An arginine on a strand of the target, a WYL domain-containing protein from an unclassified Nitrosospira, lies at the centre of the site considered here. The binder is a 124-residue nanobody, numbered sequentially along its chain. Structures and binding outcomes alike are computed rather than measured, resting on predicted complexes and the scoring of their interfaces.

Target sequence: MFETIKQKNRTGPVPRRTDLETTLCEAIRSKTRIRLHYKNEGHFRTFEPYIIYESAGRILVAGVQIKDDSRTLSTSGWREFEVDWVNTILRIRETFRPDPEFSPFKAKFGTNVICVVDRI

Starting nanobody: DVQLVESGGGLVQPGGSLRLSCAYSGSISNIIFLDWYRQAPGKERELVAGINIPVGGSADSTNYADSVKGRFTISRDSAKNTVYLQMNSLKPEDTAVYYCNAIVYRGGGRYDYWGQGTQVTVSS

That arginine is R91, and the starting binder meets it with I32 of CDR1 and with N52 and I53 of CDR2. To one side, binder V55 makes a main-chain hydrogen bond with target I89. To the other, binder D35 forms a salt bridge with target R93. Each trial modifies the parent sequence, meaning the best design so far.

## Trial 1: positions 32 and 105

The substitutions are I to V at position 32, which rests against target R91, and Y to L at position 105 in CDR3, where tyrosine contacts target E26, S30 and T32 and hydrogen-bonds to the last. When they are introduced, predicted binding improves greatly, and the variant becomes the parent sequence. V32 keeps its contact, L105 lies against target T32 and R91, and binder F33 now reaches R91 too. The smaller side chains may fit better around the arginine, although neither can be credited alone.

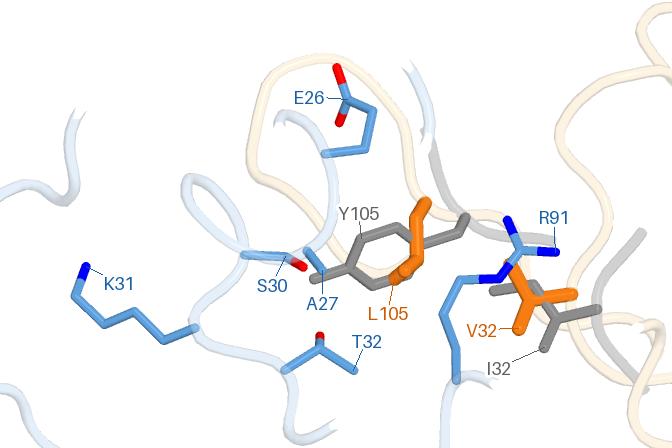
Y to L at position 105 and I to V at position 32 near target E26, T32 and R91, with old side chains gray, new ones orange and target residues blue. These views use one predicted model apiece and draw its polar contacts as dashes; the text follows the consensus of the predictions, so the two can differ.

## Trial 2: position 54

P to R at position 54 replaces a CDR2 proline that leans on target L90. The variant's predicted affinity decreases sharply. The nanobody adopts a different pose, in which R54 hydrogen-bonds to the backbone of target V113 and V116. Proline restricts backbone rotation, so its loss may cost CDR2 the shape that suits the original site.

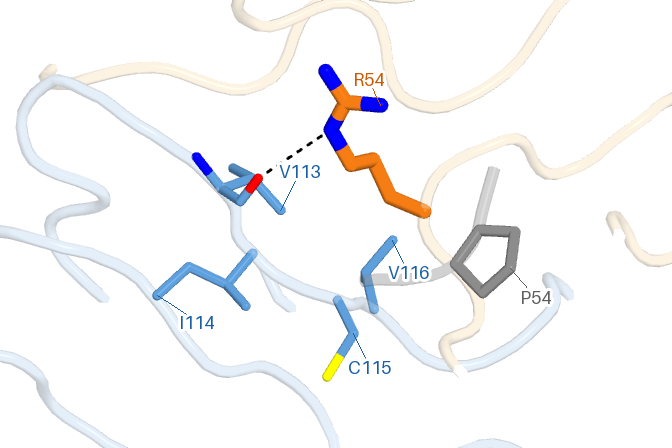
P to R at position 54 near target V113 and V116, with the old binder laid onto the new pose.

## Trial 3: position 54

P to Y at position 54 exchanges the same proline, beside target L90, for an aromatic residue. For predicted binding, this is strongly detrimental. No reliable placement of the binder emerges, perhaps because tyrosine adds bulk while releasing the backbone constraint.

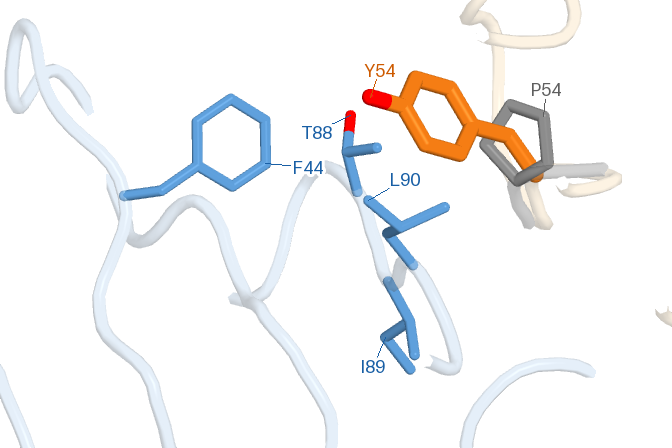
P to Y at position 54 near target F44, T88, I89 and L90.

## Trial 4: positions 53 and 108

I to N at position 53 accompanies G to N at position 108 in CDR3. The old residues use their backbones to hydrogen-bond with target R91 and E26, respectively. Swapped into the parent sequence, the pair severely impairs modelled binding. N53 only grazes R91, N108 merely brushes target R29 and S30, and binder S58 loses contact with target T88. Both hydrogen bonds disappear, suggesting that the new side chains disturb the path of the loops.

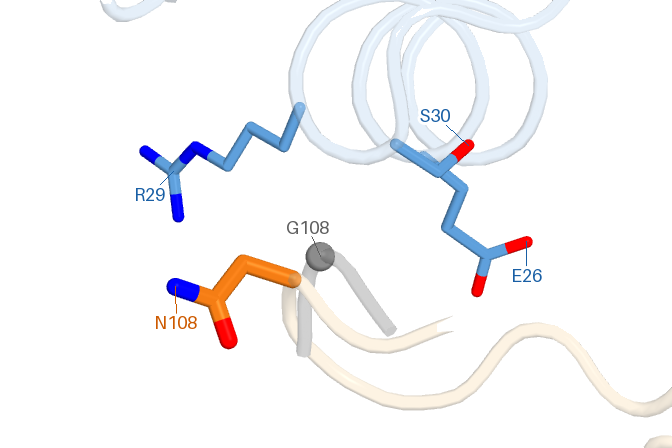
G to N at position 108 near target E26, R29 and S30.

## Trial 5: positions 53 and 54

I to V at position 53 and P to T at position 54 alter neighbours that engage target R91 and L90. According to the prediction, the variant binds far worse than the parent sequence. Yet V53 retains the backbone hydrogen bond, and T54 touches target T88 as well as L90. The contacts do not explain the loss, though a more flexible loop might.

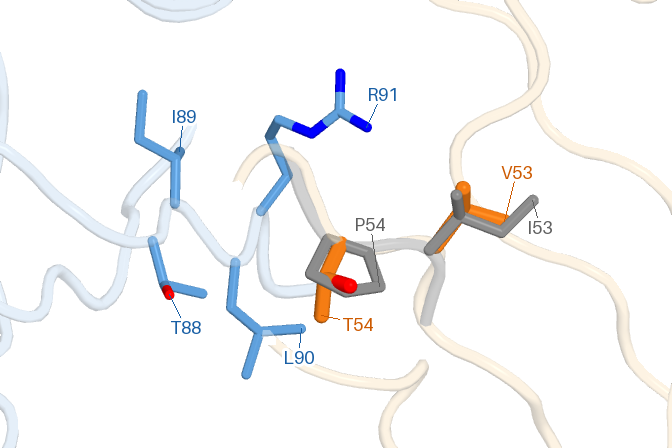
P to T at position 54 and I to V at position 53 beside target T88 to R91.

## Trial 6: positions 33 and 55

F to E at position 33 removes a CDR1 ring lying across target R91, I92 and R93. V to L at position 55 enlarges a residue that touches target T23 and pairs with the I89 backbone. Under these substitutions, interaction is expected to be strongly disfavoured. The binder has no dependable pose. Glutamate may serve poorly as a packing surface even among arginines, or leucine may crowd the helix bearing T23.

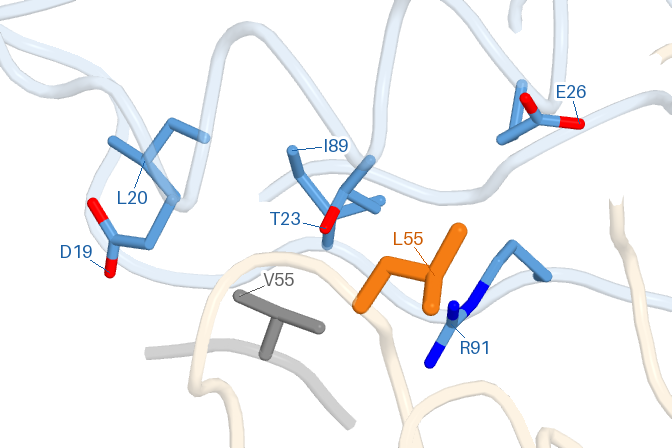
V to L at position 55 near target T23 and I89, with the variant laid onto the earlier pose.

## Trial 7: position 110

R to Q at position 110 changes a CDR3 arginine that hydrogen-bonds to target T32 and rests against T95. When glutamine is introduced, predicted binding declines steeply, and the arrangement of the complex becomes uncertain. Glutamine can still form hydrogen bonds, so the likely deficit is arginine's reach or charge.

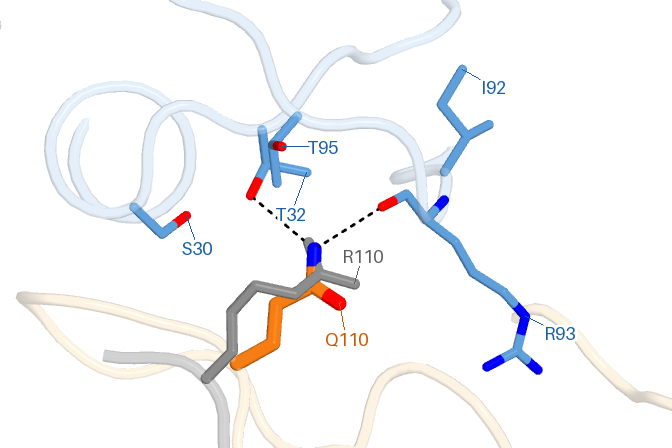
R to Q at position 110 near target T32, I92, R93 and T95.

## Trial 8: position 109

G to K at position 109 adds a long side chain where CDR3 only skims target S30. The variant's predicted affinity increases, and K109 joins the parent sequence. The lysine makes the same marginal contact, so the interface offers no direct explanation. An effect on loop flexibility or overall charge is possible.

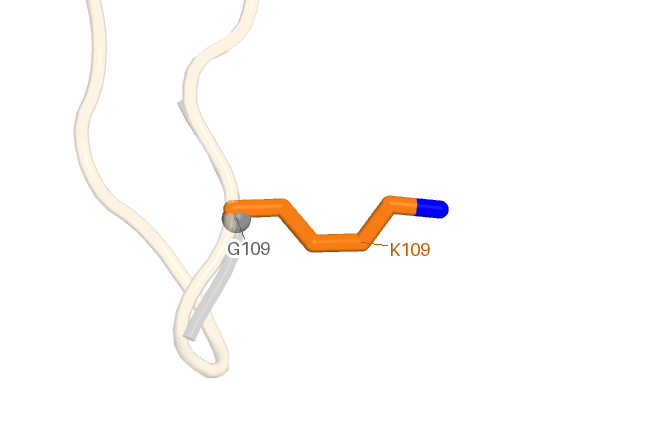
G to K at position 109, with no target residue close enough to be drawn.

## Trial 9: positions 35, 52 and 103

This trial combines D to Q at position 35, N to Q at position 52 and I to Q at position 103. D35 pairs with target R93, N52 contacts target L90 and the R91 backbone, and I103 in CDR3 has no steady partner. For computed binding, the combination is highly detrimental, leaving no well-defined complex. Neutral glutamine cannot preserve the salt bridge, a plausible cause that is not separable from the other changes.

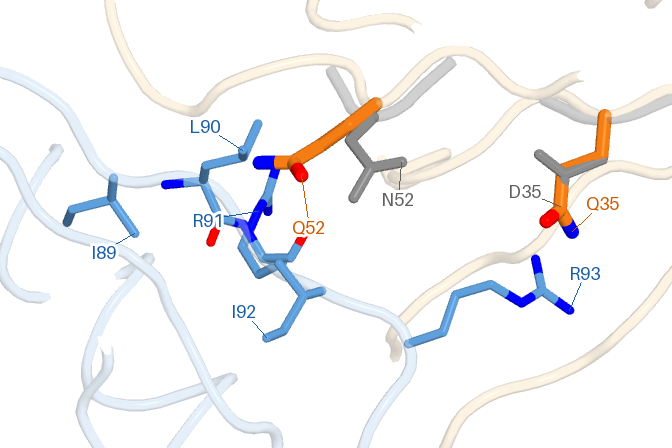
N to Q at position 52 and D to Q at position 35 near target L90 to R93, with the variant laid onto the earlier pose.

## Trial 10: positions 28, 33 and 52

I to T at position 28 comes with F to I at position 33 and N to S at position 52. I28 in CDR1 makes no consistent contact, whereas F33 and N52 together cover target L90 to R93. Placed in the parent sequence, the three greatly weaken predicted binding. The pose cannot be trusted, and this trial alone does not show which substitution is responsible.

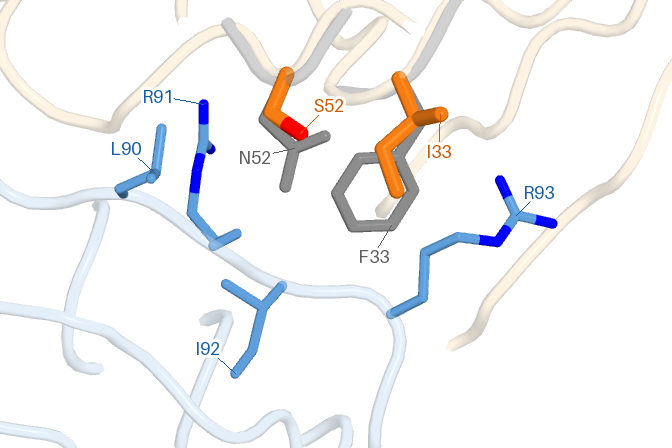
F to I at position 33 and N to S at position 52 near target L90 to R93, with the variant laid onto the earlier pose.

## Trial 11: position 54

P to Y at position 54, next to target L90, recurs in a parent sequence that now carries K109. The variant is predicted to bind far worse. Again it finds no convincing orientation, consistent with a structural role for the proline.

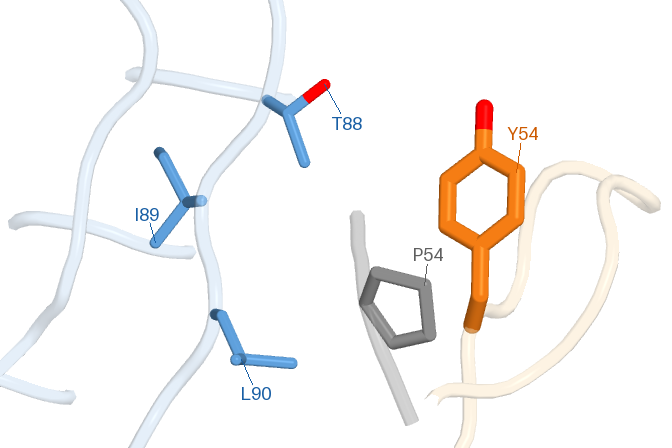
P to Y at position 54 near target T88 to L90, with the variant laid onto the earlier pose.

## Trial 12: position 105

L to F at position 105 replaces a leucine that, in the current parent sequence, lightly touches target E26, S30, T32 and R91. With this substitution, the modelled interaction is strongly disfavoured. The new ring settles against T32 and R91, but binder F33 loses its own R91 contact. That contact is also absent with the original tyrosine, so an aromatic residue here may compete with CDR1 for the arginine.

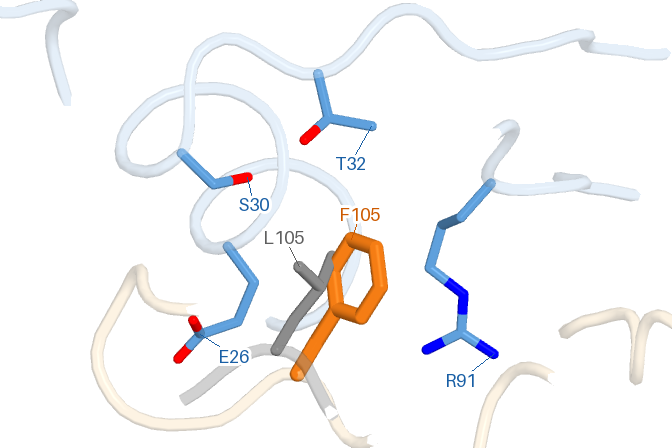
L to F at position 105 near target E26, S30, T32 and R91.

## Trial 13: positions 29, 33 and 52

S to R at position 29, a CDR1 site without a steady contact, accompanies F to I at position 33 and N to S at position 52, where the old residues span target L90 to R93. When all three are introduced, predicted binding improves, and they are carried forward. I33 and S52 preserve their predecessors' contacts. Binder R110 gains packing against target T95, while binder P54 and S58 loosen from target L90 and T88.

Trial 10 starts from the same parent and shares two of these substitutions, so the difference lies in gaining arginine at position 29, keeping isoleucine at position 28, or both. The new arginine has no stable partner on the target, which suggests an indirect effect.

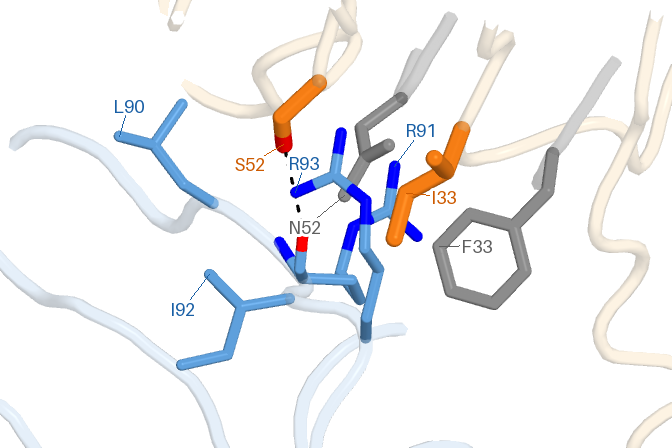
F to I at position 33 and N to S at position 52 near target L90 to R93.

## Trial 14: positions 35 and 56

D to E at position 35 lengthens the acid paired with target R93, and G to N at position 56 replaces a CDR2 glycine in faint contact with target R17, L20, N87 and T88. The variant's computed affinity falls sharply, and its placement is unresolved. The salt bridge may need aspartate's shorter reach, or position 56 may lack room for a side chain.

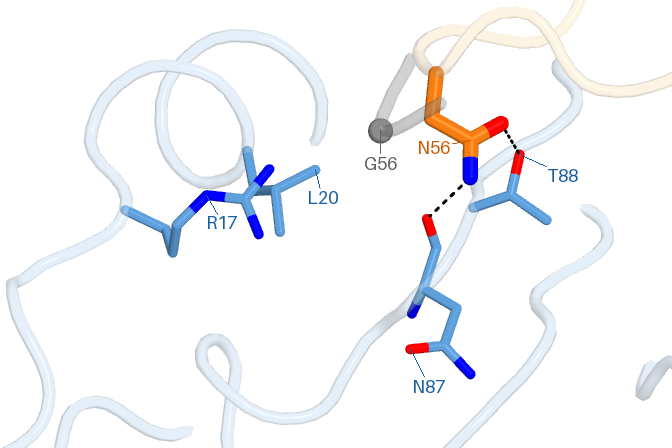
G to N at position 56 near target R17, L20, N87 and T88.

## Trial 15: positions 52 and 103

S to G at position 52 deletes a side chain that meets target L90 and hydrogen-bonds to the R91 backbone. I to V at position 103 trims one that just reaches target R93. For predicted binding, the pair is very detrimental. The pose shifts, neither new residue holds a contact, and binder I33 and R110 lose their links to target R91 and I92, respectively. Loss of the serine hydroxyl is a likely contributor, though it is not tested alone.

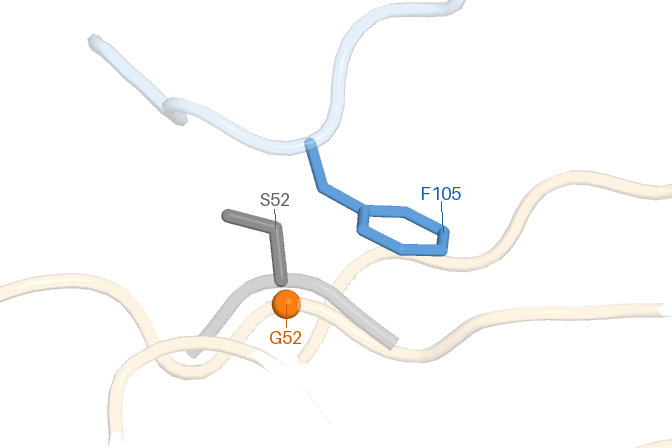
S to G at position 52 with target F105, the old binder laid onto the new pose.

## Trial 16: positions 58, 103 and 107

The substitutions are S to F at position 58, I to P at position 103 and G to A at position 107. S58 and I103 graze target T88 and R93, respectively, while the G107 backbone hydrogen-bonds to target E26. Swapped into the parent sequence, they severely impair modelled binding. No credible pose results. Either added bulk in CDR2 or reduced backbone freedom in CDR3 could be responsible.

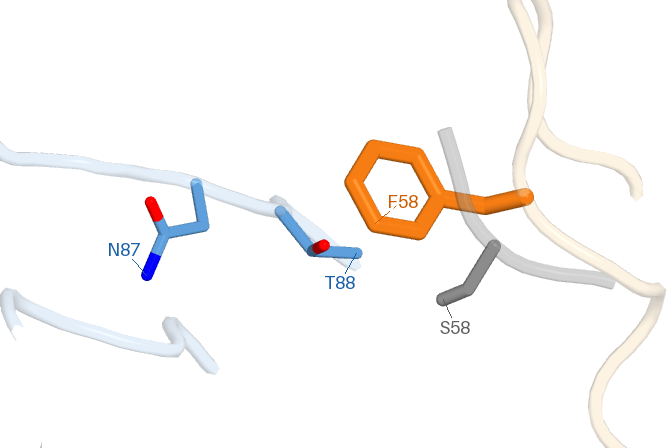
S to F at position 58 near target N87 and T88, with the variant laid onto the earlier pose.

## Trial 17: positions 50 and 52

G to R at position 50, on the fringe of target R93, accompanies S to Q at position 52, beside target L90 and R91. According to the prediction, this variant binds far worse than the parent sequence. Its geometry is uncertain, but both substitutions enlarge small CDR2 residues, and the added positive charge may repel R93.

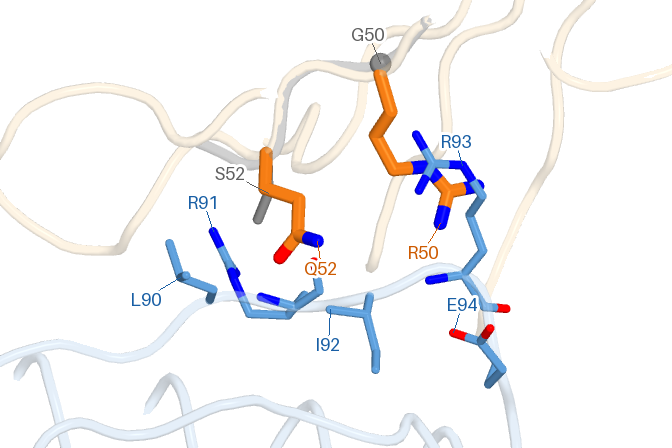
S to Q at position 52 and G to R at position 50 near target L90 to E94, with the variant laid onto the earlier pose.

## Trial 18: positions 32, 53 and 105

V to A at position 32 and I to V at position 53 change two partners of target R91, while L to H at position 105 changes a residue lying against target E26 and T32. Under these substitutions, interaction is expected to be heavily disfavoured. The binder shifts, none of the three keeps a steady contact, and binder I33 and S52 also release R91. Weakened nonpolar packing around this arginine may be the cause.

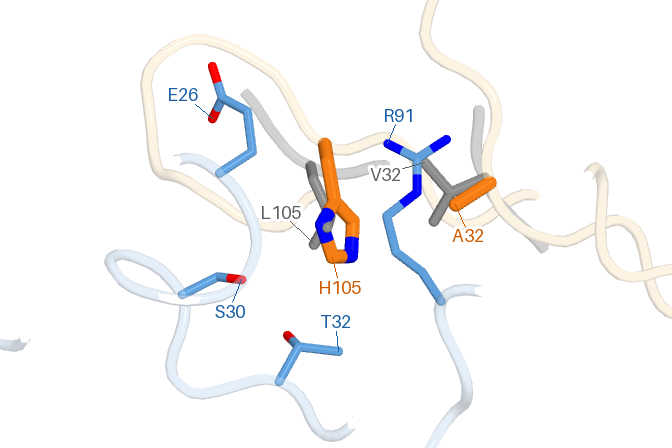
L to H at position 105 and V to A at position 32 near target E26, T32 and R91.

## What the predictions favour

The best design is that of trial 13, carrying R29, V32, I33, S52, L105 and K109. It is predicted to bind far better than the starting nanobody, and its interface is modelled with confidence.

Final sequence: DVQLVESGGGLVQPGGSLRLSCAYSGSIRNIVILDWYRQAPGKERELVAGISIPVGGSADSTNYADSVKGRFTISRDSAKNTVYLQMNSLKPEDTAVYYCNAIVLRGGKRYDYWGQGTQVTVSS

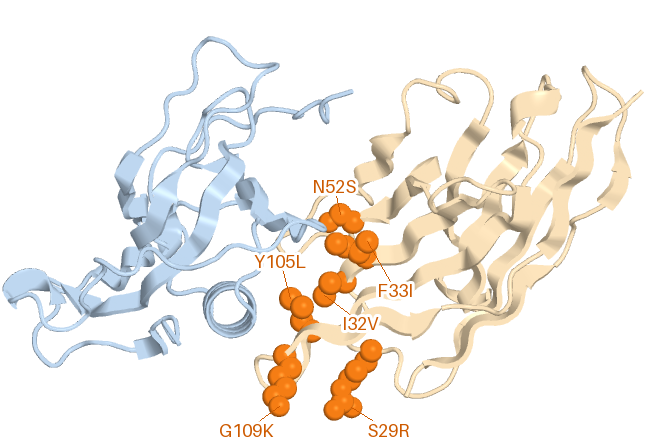
The whole final complex, with the target pale blue, the binder pale orange and side chains that differ from the start as orange spheres.

The predictions favour a binder that follows the target from I89 to R93. Moderately sized aliphatic side chains at binder positions 32, 33 and 105 cover R91 and its surroundings. In CDR2, a small polar residue at position 52 hydrogen-bonds to the R91 backbone, the main chain at positions 53 and 55 engages the same strand, and proline at position 54 probably maintains the loop's shape. Aspartate at position 35 pairs with target R93. In CDR3, the backbone of positions 106 to 108 meets target E26, and arginine at position 110 links target T32 with the backbone of I92 and R93. Lysine is preferred to glycine at position 109 despite scant contact.

The clearest things to avoid are arginine or tyrosine at binder position 54, phenylalanine at 105 and glutamine at 110, each of which is predicted to weaken binding greatly on its own. Less certainly, because the evidence comes from combined substitutions, the predictions favour retaining binder D35 and the glycines at positions 50, 56, 107 and 108, and avoiding glycine or glutamine at position 52.